Fitting an antibody to a polar helix of PrtN

A helix lined with carboxylates and amides poses a chemical problem for any binder. Water already satisfies these groups, so a partner must replace the hydrogen bonds it displaces while finding enough nonpolar surface to pack against. Such a helix, with a neighbouring loop, formed the site on the pyocin activator protein PrtN from Alteromonadaceae, and the binder was an antibody Fv. All structures and outcomes described here were computed predictions, untested by experiment.

Target sequence: MENITLSLLANFGSVIIPFKDIVDKYFNISFDTAVSQAKAGYISLDIFRLTNRQKAPYLVHVDDLSQLLQSKRQEASDNLYELTSTL

Starting antibody: VH: EVQLQQSGPELVKPGASVKMSCKASGYTPRGPFMHWVKQKPGQGLEWIGYINLINGATKYNEKFKGKATLTSDKSSSTAYMELSSLTSEDSAVYYCARGLPLLYWGQGTLVTVSA VL: DIVMTQSPATLSVTPGDRVSLSCRASQSVGNRLHWYRQKSHESPRLLIKYVFERESGIPSRFSGSGSGSDFTLSINSVEPEDVGVYYCQNNSPTQTTFGSGTKLEIK

Structure prediction before any mutation:
């Protein structure tokens, strides 16, 4: 957990990361789609804005991104184990 | 989508055995395991074990070794659990469940052991 | 064997309250910690997998936190439909253990 968070801090340069930068780096969908999916809970990241202004950027805390990545990694590892149990 | 249909409720006498079924339908490429879970009335969930529907291999919670026997019929995509030497402590709802973690659950089979 | 202890055993709340449900494992379970809700007369429903990840269709008012052996399910604004018993679960390739459960009631 800590090492992944440090790597994300080095890569993004901030504890609070614009959601657009995360979408551009890790997701193959449009930004508007990603915002809709995050609001609907299909992307497990809590996005937020610092103001109510229409153009305020959506933001993500680096810890939340780190947690999602670790959860996805563990899930992939478990899925591989189950798959190899049928071979 | 995956659906798990369990056999109906059973009313049985102490000392008897009961065999219930769980039929899987739909498609899942991710895992061969069918899990079984016990829930006594008003109580929590207790894992019994699993069976690998492809090769028949089983794993049991030590508490249920000798009580539960898991089998399957690959041709009908049906898993079975047999409970032997029934006592009142075996009165419960028994679920089959599938997935990693357990995403798909059957509706449960109520077993009532009564003299 | 791993023992999963949940607290409180029963939690009575008013709609709109923020609540936290605790799950403690007797030893580290890594991120293999999942949360279920069981409504009366229904099968359990998966809410959150791998500590943090909401299952498809689960409202964002549900969130998970924790690591290792100490985990929390949070509901930031309880709704009447949230009544039920909540279970944490650890699973591994060789064993599965459910927690003791927390019953959530509306006053």

Antibody residues carry the prefix HC (heavy chain) or LC (light chain) and are numbered sequentially along each chain; residues without a prefix belong to the target. Each candidate was made from, and compared with, the best design so far, called the incumbent.

The first candidate combined two CDR-L2 mutations, LC tyrosine 50 to phenylalanine and LC glutamate 53 to aspartate. It was predicted to be much the weaker binder. LC Tyr50 had lain against Ser71, Gln74, Glu75 and Asp78 and hydrogen-bonded to Asp78, while LC Glu53 had made a hydrogen bond to Ser71 and a salt bridge to Lys72. The candidate could not be placed reliably on the target. Either the missing hydroxyl or the shortened acid might have been responsible, and the starting design stayed.

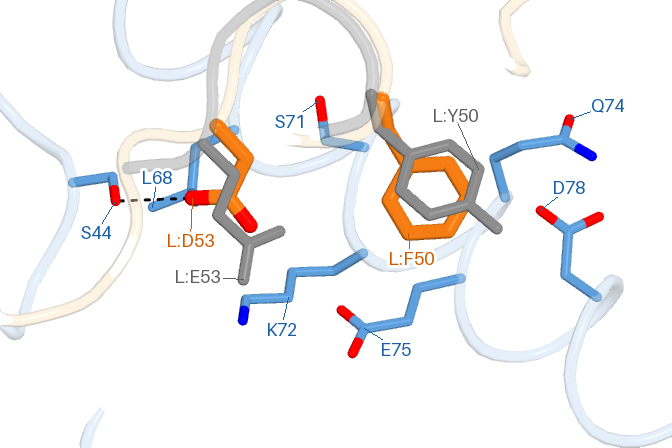
LC tyrosine 50 to phenylalanine and LC glutamate 53 to aspartate near Ser71, Lys72 and Asp78, with old side chains gray, new ones orange and target residues blue. These views use one predicted model apiece and draw its polar contacts as dashes; some don't hold up in repeat predictions, and the text doesn't count them.

Mutating LC phenylalanine 52 to leucine, also in CDR-L2, gave predicted binding that outperformed the incumbent's. The ring had rested on Gln67; the leucine reached Leu68 as well, and its backbone hydrogen-bonded to Ser44. Elsewhere, LC Arg54 exchanged a salt bridge with Asp46 for packing and a hydrogen bond at Gly41, HC Ile54 met Thr86, and LC Glu53 lost its bond to Ser71. The smaller side chain may have let CDR-L2 settle closer to the target's loop. This candidate became the incumbent.

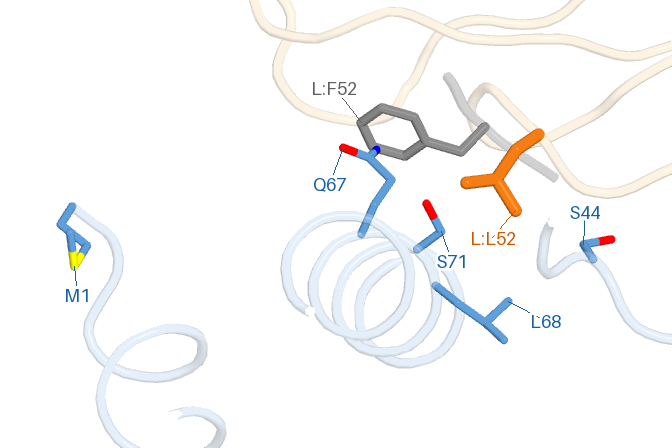
LC phenylalanine 52 to leucine, with Ser44, Gln67 and Leu68.

After HC leucine 100 was changed to isoleucine in CDR-H3, the antibody was expected to hold on about as tightly as the incumbent. Both isomers packed against Asp78 and Glu82, so the position of the branch seemed unimportant. Leucine was retained.

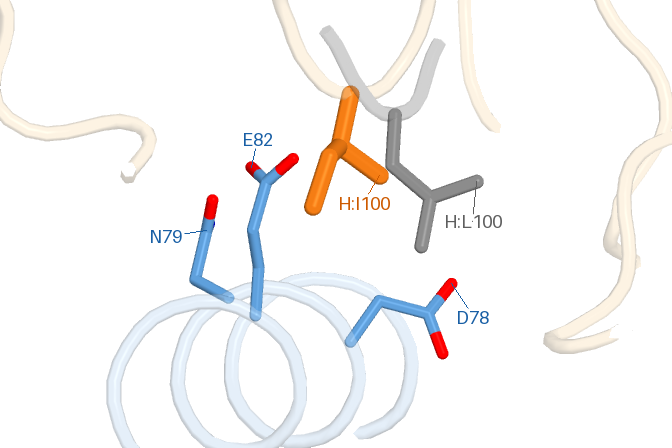
HC leucine 100 to isoleucine, with Asp78, Asn79 and Glu82.

With HC phenylalanine 33 changed to asparagine in CDR-H1, the modelled interface became neither stronger nor weaker. The ring had covered Tyr81 and Ser85, whereas the amide only grazed Glu82, and the hydrogen bonds from HC Asn52 to Ser85 and LC Arg54 to Gly41 disappeared. New packing of HC Pro32 on Glu82 and HC Leu100 on Asn79 perhaps compensated. The mutation was not kept.

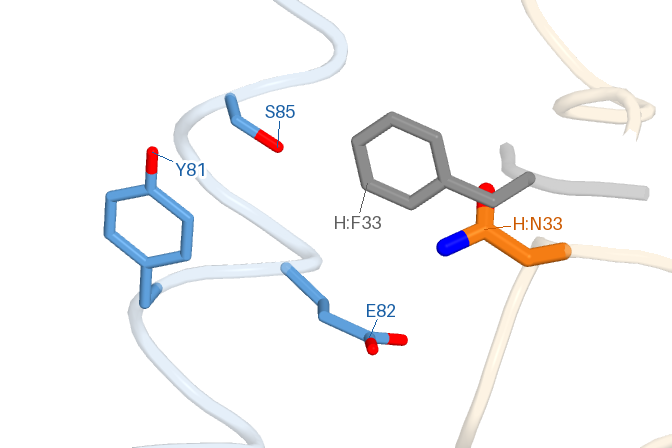
HC phenylalanine 33 to asparagine, with Tyr81, Glu82 and Ser85.

The candidate carrying LC tyrosine 50 to glutamate showed greatly reduced predicted binding. The tyrosine had packed along the helix and bonded to Asp78, and no dependable model of the complex emerged with its replacement. A carboxylate would offer less packing surface and would probably be repelled by Glu75 and Asp78. The incumbent stood.

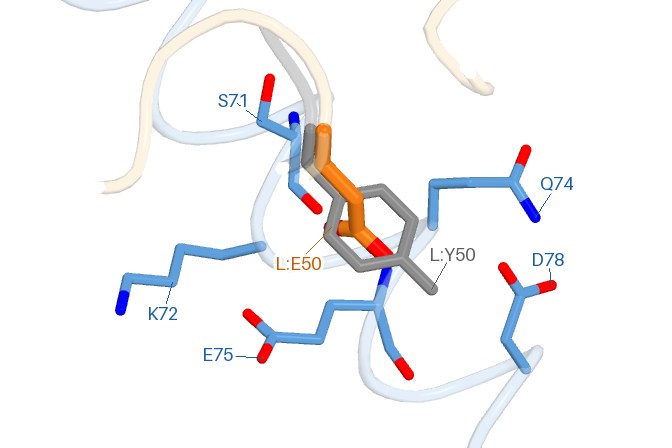
LC tyrosine 50 to glutamate, overlaid on the earlier design's pose beside Ser71, Glu75 and Asp78.

With LC arginine 54 changed to leucine in CDR-L2, the antibody was predicted to rank alongside the incumbent. Arginine had packed against Gly41 and bonded to its backbone, while leucine only brushed Gly41 and Ser44. The arginine's contacts thus appeared to bring little net benefit, but the incumbent was left unchanged.

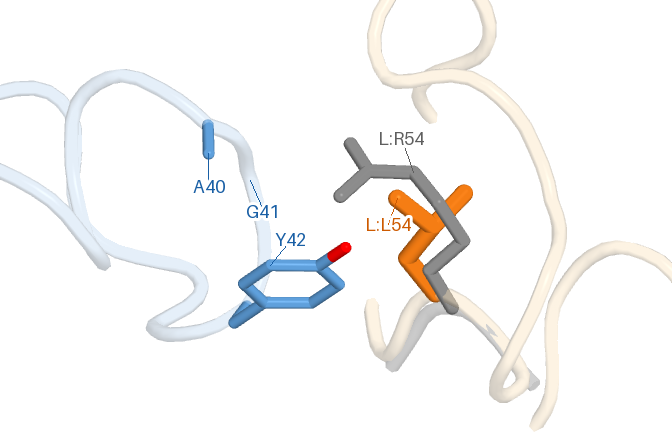
LC arginine 54 to leucine, with Ala40, Gly41 and Tyr42.

The next candidate carried LC glutamate 53 to glutamine. It was computed to be the stronger binder. Glutamate had paired with Lys72 but also sat near the like charge of Glu75. Glutamine kept the packing on Lys72 and hydrogen-bonded to Ser71, Lys72 and Glu75. LC Leu52 also gained contact with Ser71, while HC Ile54 left Thr86. A neutral amide, able both to donate and to accept, probably suited this patch of mixed charge well enough to outweigh the lost salt bridge. The mutation was carried forward.

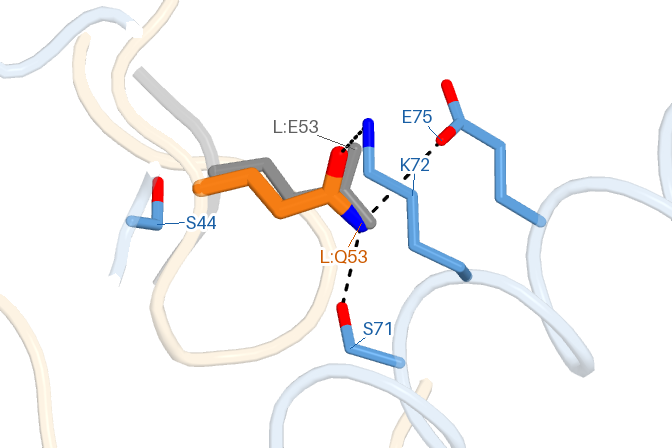
LC glutamate 53 to glutamine, with Ser71, Lys72 and Glu75.

Combining HC glycine 31 to histidine with LC tyrosine 50 to lysine gave predicted binding that fell far short of the incumbent's. The glycine, in CDR-H1, had scarcely reached Glu82, whereas the tyrosine had been closely engaged with the helix. The new complex was too uncertain to interpret. Lysine's charge might seem to suit an acidic surface, but it plausibly could not replace the ring, although the histidine may also have done harm. Neither was kept.

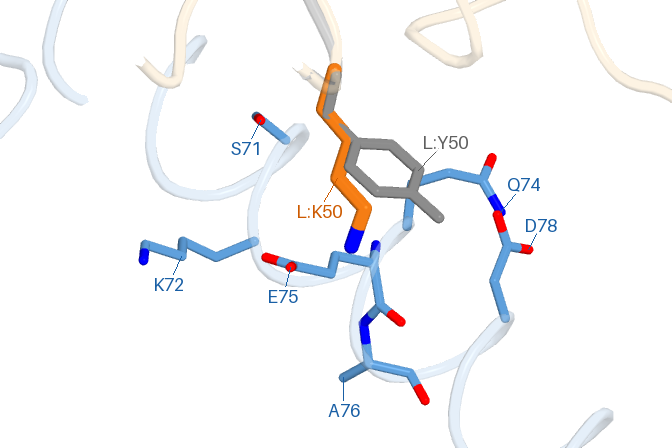
LC tyrosine 50 to lysine, overlaid on the earlier design's pose beside Gln74, Glu75 and Asp78.

After the mutations LC asparagine 31 to tyrosine and LC arginine 54 to leucine, the antibody was expected to hold on more tightly than the incumbent. In CDR-L1, the tyrosine kept the asparagine's contacts with Gln70, Ser71 and Gln74 and extended to Gln67. LC Leu54 packed against Tyr42 in place of the arginine's contacts with Gly41. Since that leucine had been neutral in an earlier background, the gain more likely came from spreading a ring over the target's glutamines, though the tyrosine was never tried alone. Both mutations entered the incumbent.

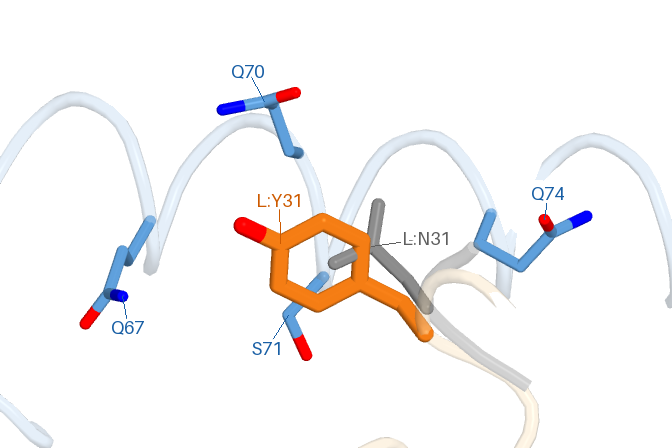
LC asparagine 31 to tyrosine, with Gln67, Gln70, Ser71 and Gln74.

Under HC leucine 100 to serine together with LC arginine 32 to lysine, the modelled interface became weaker. Serine still touched Glu82 but gave up the leucine's packing on Asp78. The lysine, in CDR-L1, preserved both the contact with Gln74 and the salt bridge to Asp78. Lost packing was the visible difference, but an amine might also pair less well than a guanidinium group. The pair was discarded.

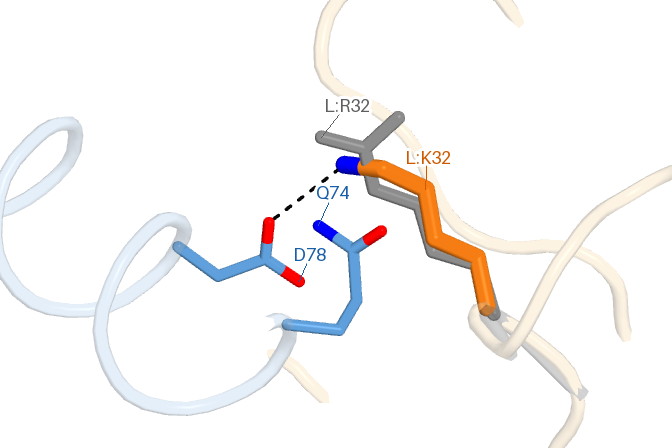
LC arginine 32 to lysine, with Gln74 and Asp78.

The candidate with LC valine 29 to isoleucine showed essentially unchanged predicted binding. Neither side chain at this CDR-L1 position made lasting contact with the target. Nearby, LC Arg32 gained packing on Asp78, LC Leu54 shifted from Tyr42 to Gly41, and LC Ser60 lost a hydrogen bond to the backbone of Ala40, with no evident net effect. Valine stayed.

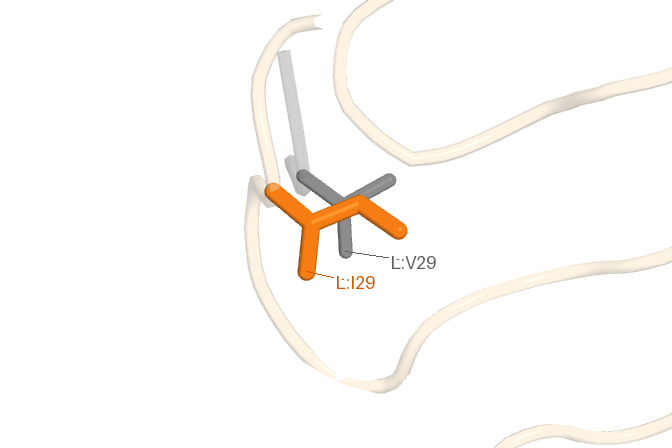
LC valine 29 to isoleucine, with no target residue near enough to be drawn.

With HC asparagine 52 changed to valine in CDR-H2, the antibody was predicted to rank level with the incumbent. The asparagine's hydrogen bond to the backbone of Ser85 vanished, valine found no stable contact, and HC Pro32 also left Ser85. Near the edge of the site, that bond was perhaps worth little more than one to water. The mutation was not adopted.

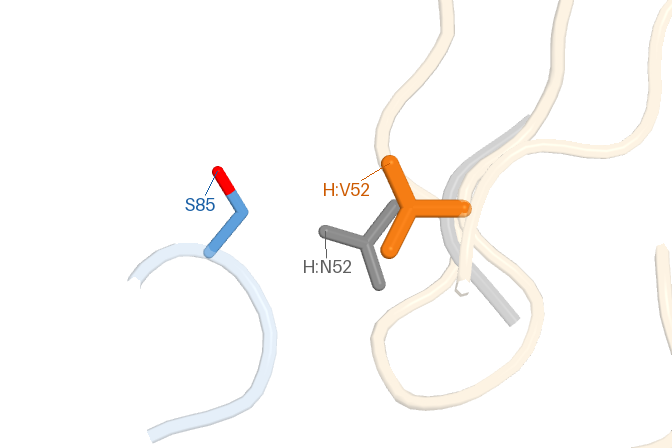
HC asparagine 52 to valine, with Ser85.

Another candidate joined HC glycine 31 to aspartate with LC arginine 32 to glutamate. It was computed to be by far the weaker binder. The glycine had only skimmed Glu82 and Thr86, while the arginine had formed a salt bridge with Asp78. No trustworthy arrangement was found for the new complex. Both mutations brought negative charge toward an acidic helix, so repulsion and the loss of the ion pair were likely causes. The incumbent remained.

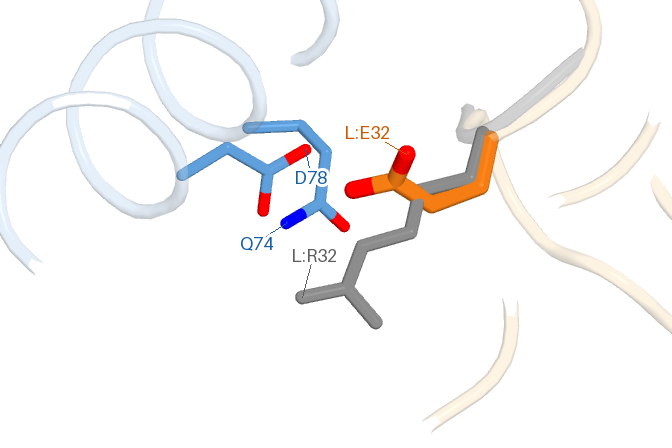
LC arginine 32 to glutamate, overlaid on the earlier design's pose beside Gln74 and Asp78.

Pairing LC tyrosine 50 to serine with LC leucine 54 to phenylalanine gave predicted binding that underperformed the incumbent's by a wide margin. Serine kept the backbone hydrogen bond to Ser71 but lost the packing on Gln74, Glu75 and Asp78 and the bond to Asp78. Phenylalanine left Tyr42 and lay only lightly against Gly41 and Ser44. Heavy-chain contacts shifted too, and LC Ser60 released Ala40. Removal of the tyrosine ring seemed the likelier cause, though it was not isolated. Both mutations were dropped.

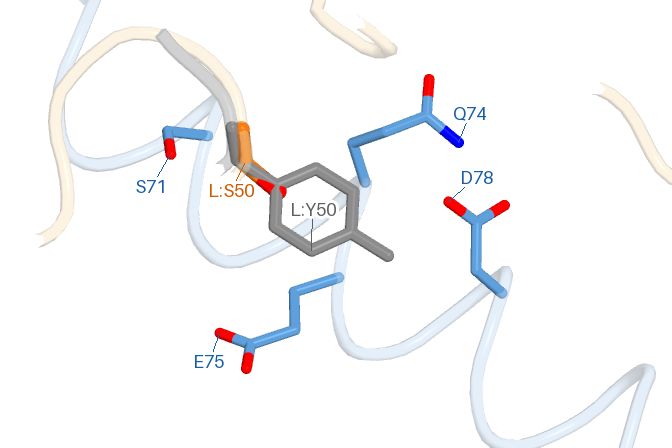
LC tyrosine 50 to serine, with Ser71, Gln74, Glu75 and Asp78.

After LC tyrosine 50 to histidine and LC leucine 54 to methionine, the antibody was expected to hold on more loosely than the incumbent. Histidine kept the hydrogen bonds to Ser71 and Asp78 and the packing on Gln74 and Glu75, but no longer packed against Asp78. Methionine met Gly41 rather than Tyr42. A smaller hydrogen-bonding ring may have partly stood in for tyrosine, which would explain a milder loss than with its other replacements. Neither mutation was retained.

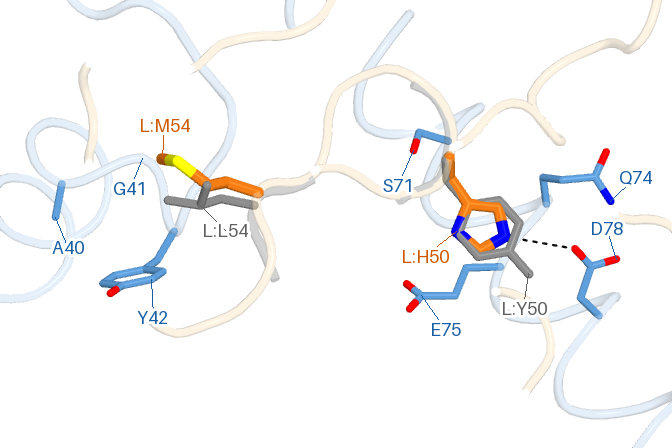
LC tyrosine 50 to histidine and LC leucine 54 to methionine, with Gly41, Tyr42, Gln74, Glu75 and Asp78.

The best design overall carried LC Tyr31, LC Leu52, LC Gln53 and LC Leu54 with an unchanged heavy chain, and it was predicted to bind far better than the starting antibody.

Final antibody: VH: EVQLQQSGPELVKPGASVKMSCKASGYTPRGPFMHWVKQKPGQGLEWIGYINLINGATKYNEKFKGKATLTSDKSSSTAYMELSSLTSEDSAVYYCARGLPLLYWGQGTLVTVSA VL: DIVMTQSPATLSVTPGDRVSLSCRASQSVGYRLHWYRQKSHESPRLLIKYVLQLESGIPSRFSGSGSGSDFTLSINSVEPEDVGVYYCQNNSPTQTTFGSGTKLEIK

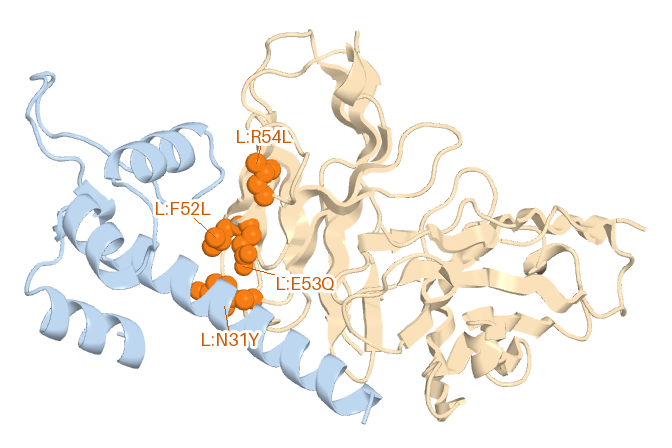
The final complex, with the target pale blue, the antibody pale orange and the side chains that differ from the start as orange spheres.

The predictions favored an interface carried mainly by the light chain, along the helix from Gln67 to Asp78. At its centre they favored a hydrogen-bonding aromatic ring, LC Tyr50, and a positive charge, LC Arg32, both engaging Asp78. Around these they preferred a compact aliphatic side chain at LC 52, a neutral amide at LC 53 between Lys72 and Glu75, and probably a broad ring at LC 31. Leucine or isoleucine served equally at HC 100, while LC 29, LC 54, HC 33 and HC 52 tolerated the single mutations tried. The changes to avoid, though mostly tested in pairs, were replacing LC Tyr50, shrinking HC Leu100 to a small polar residue, and pointing new carboxylates at the acidic face of the helix.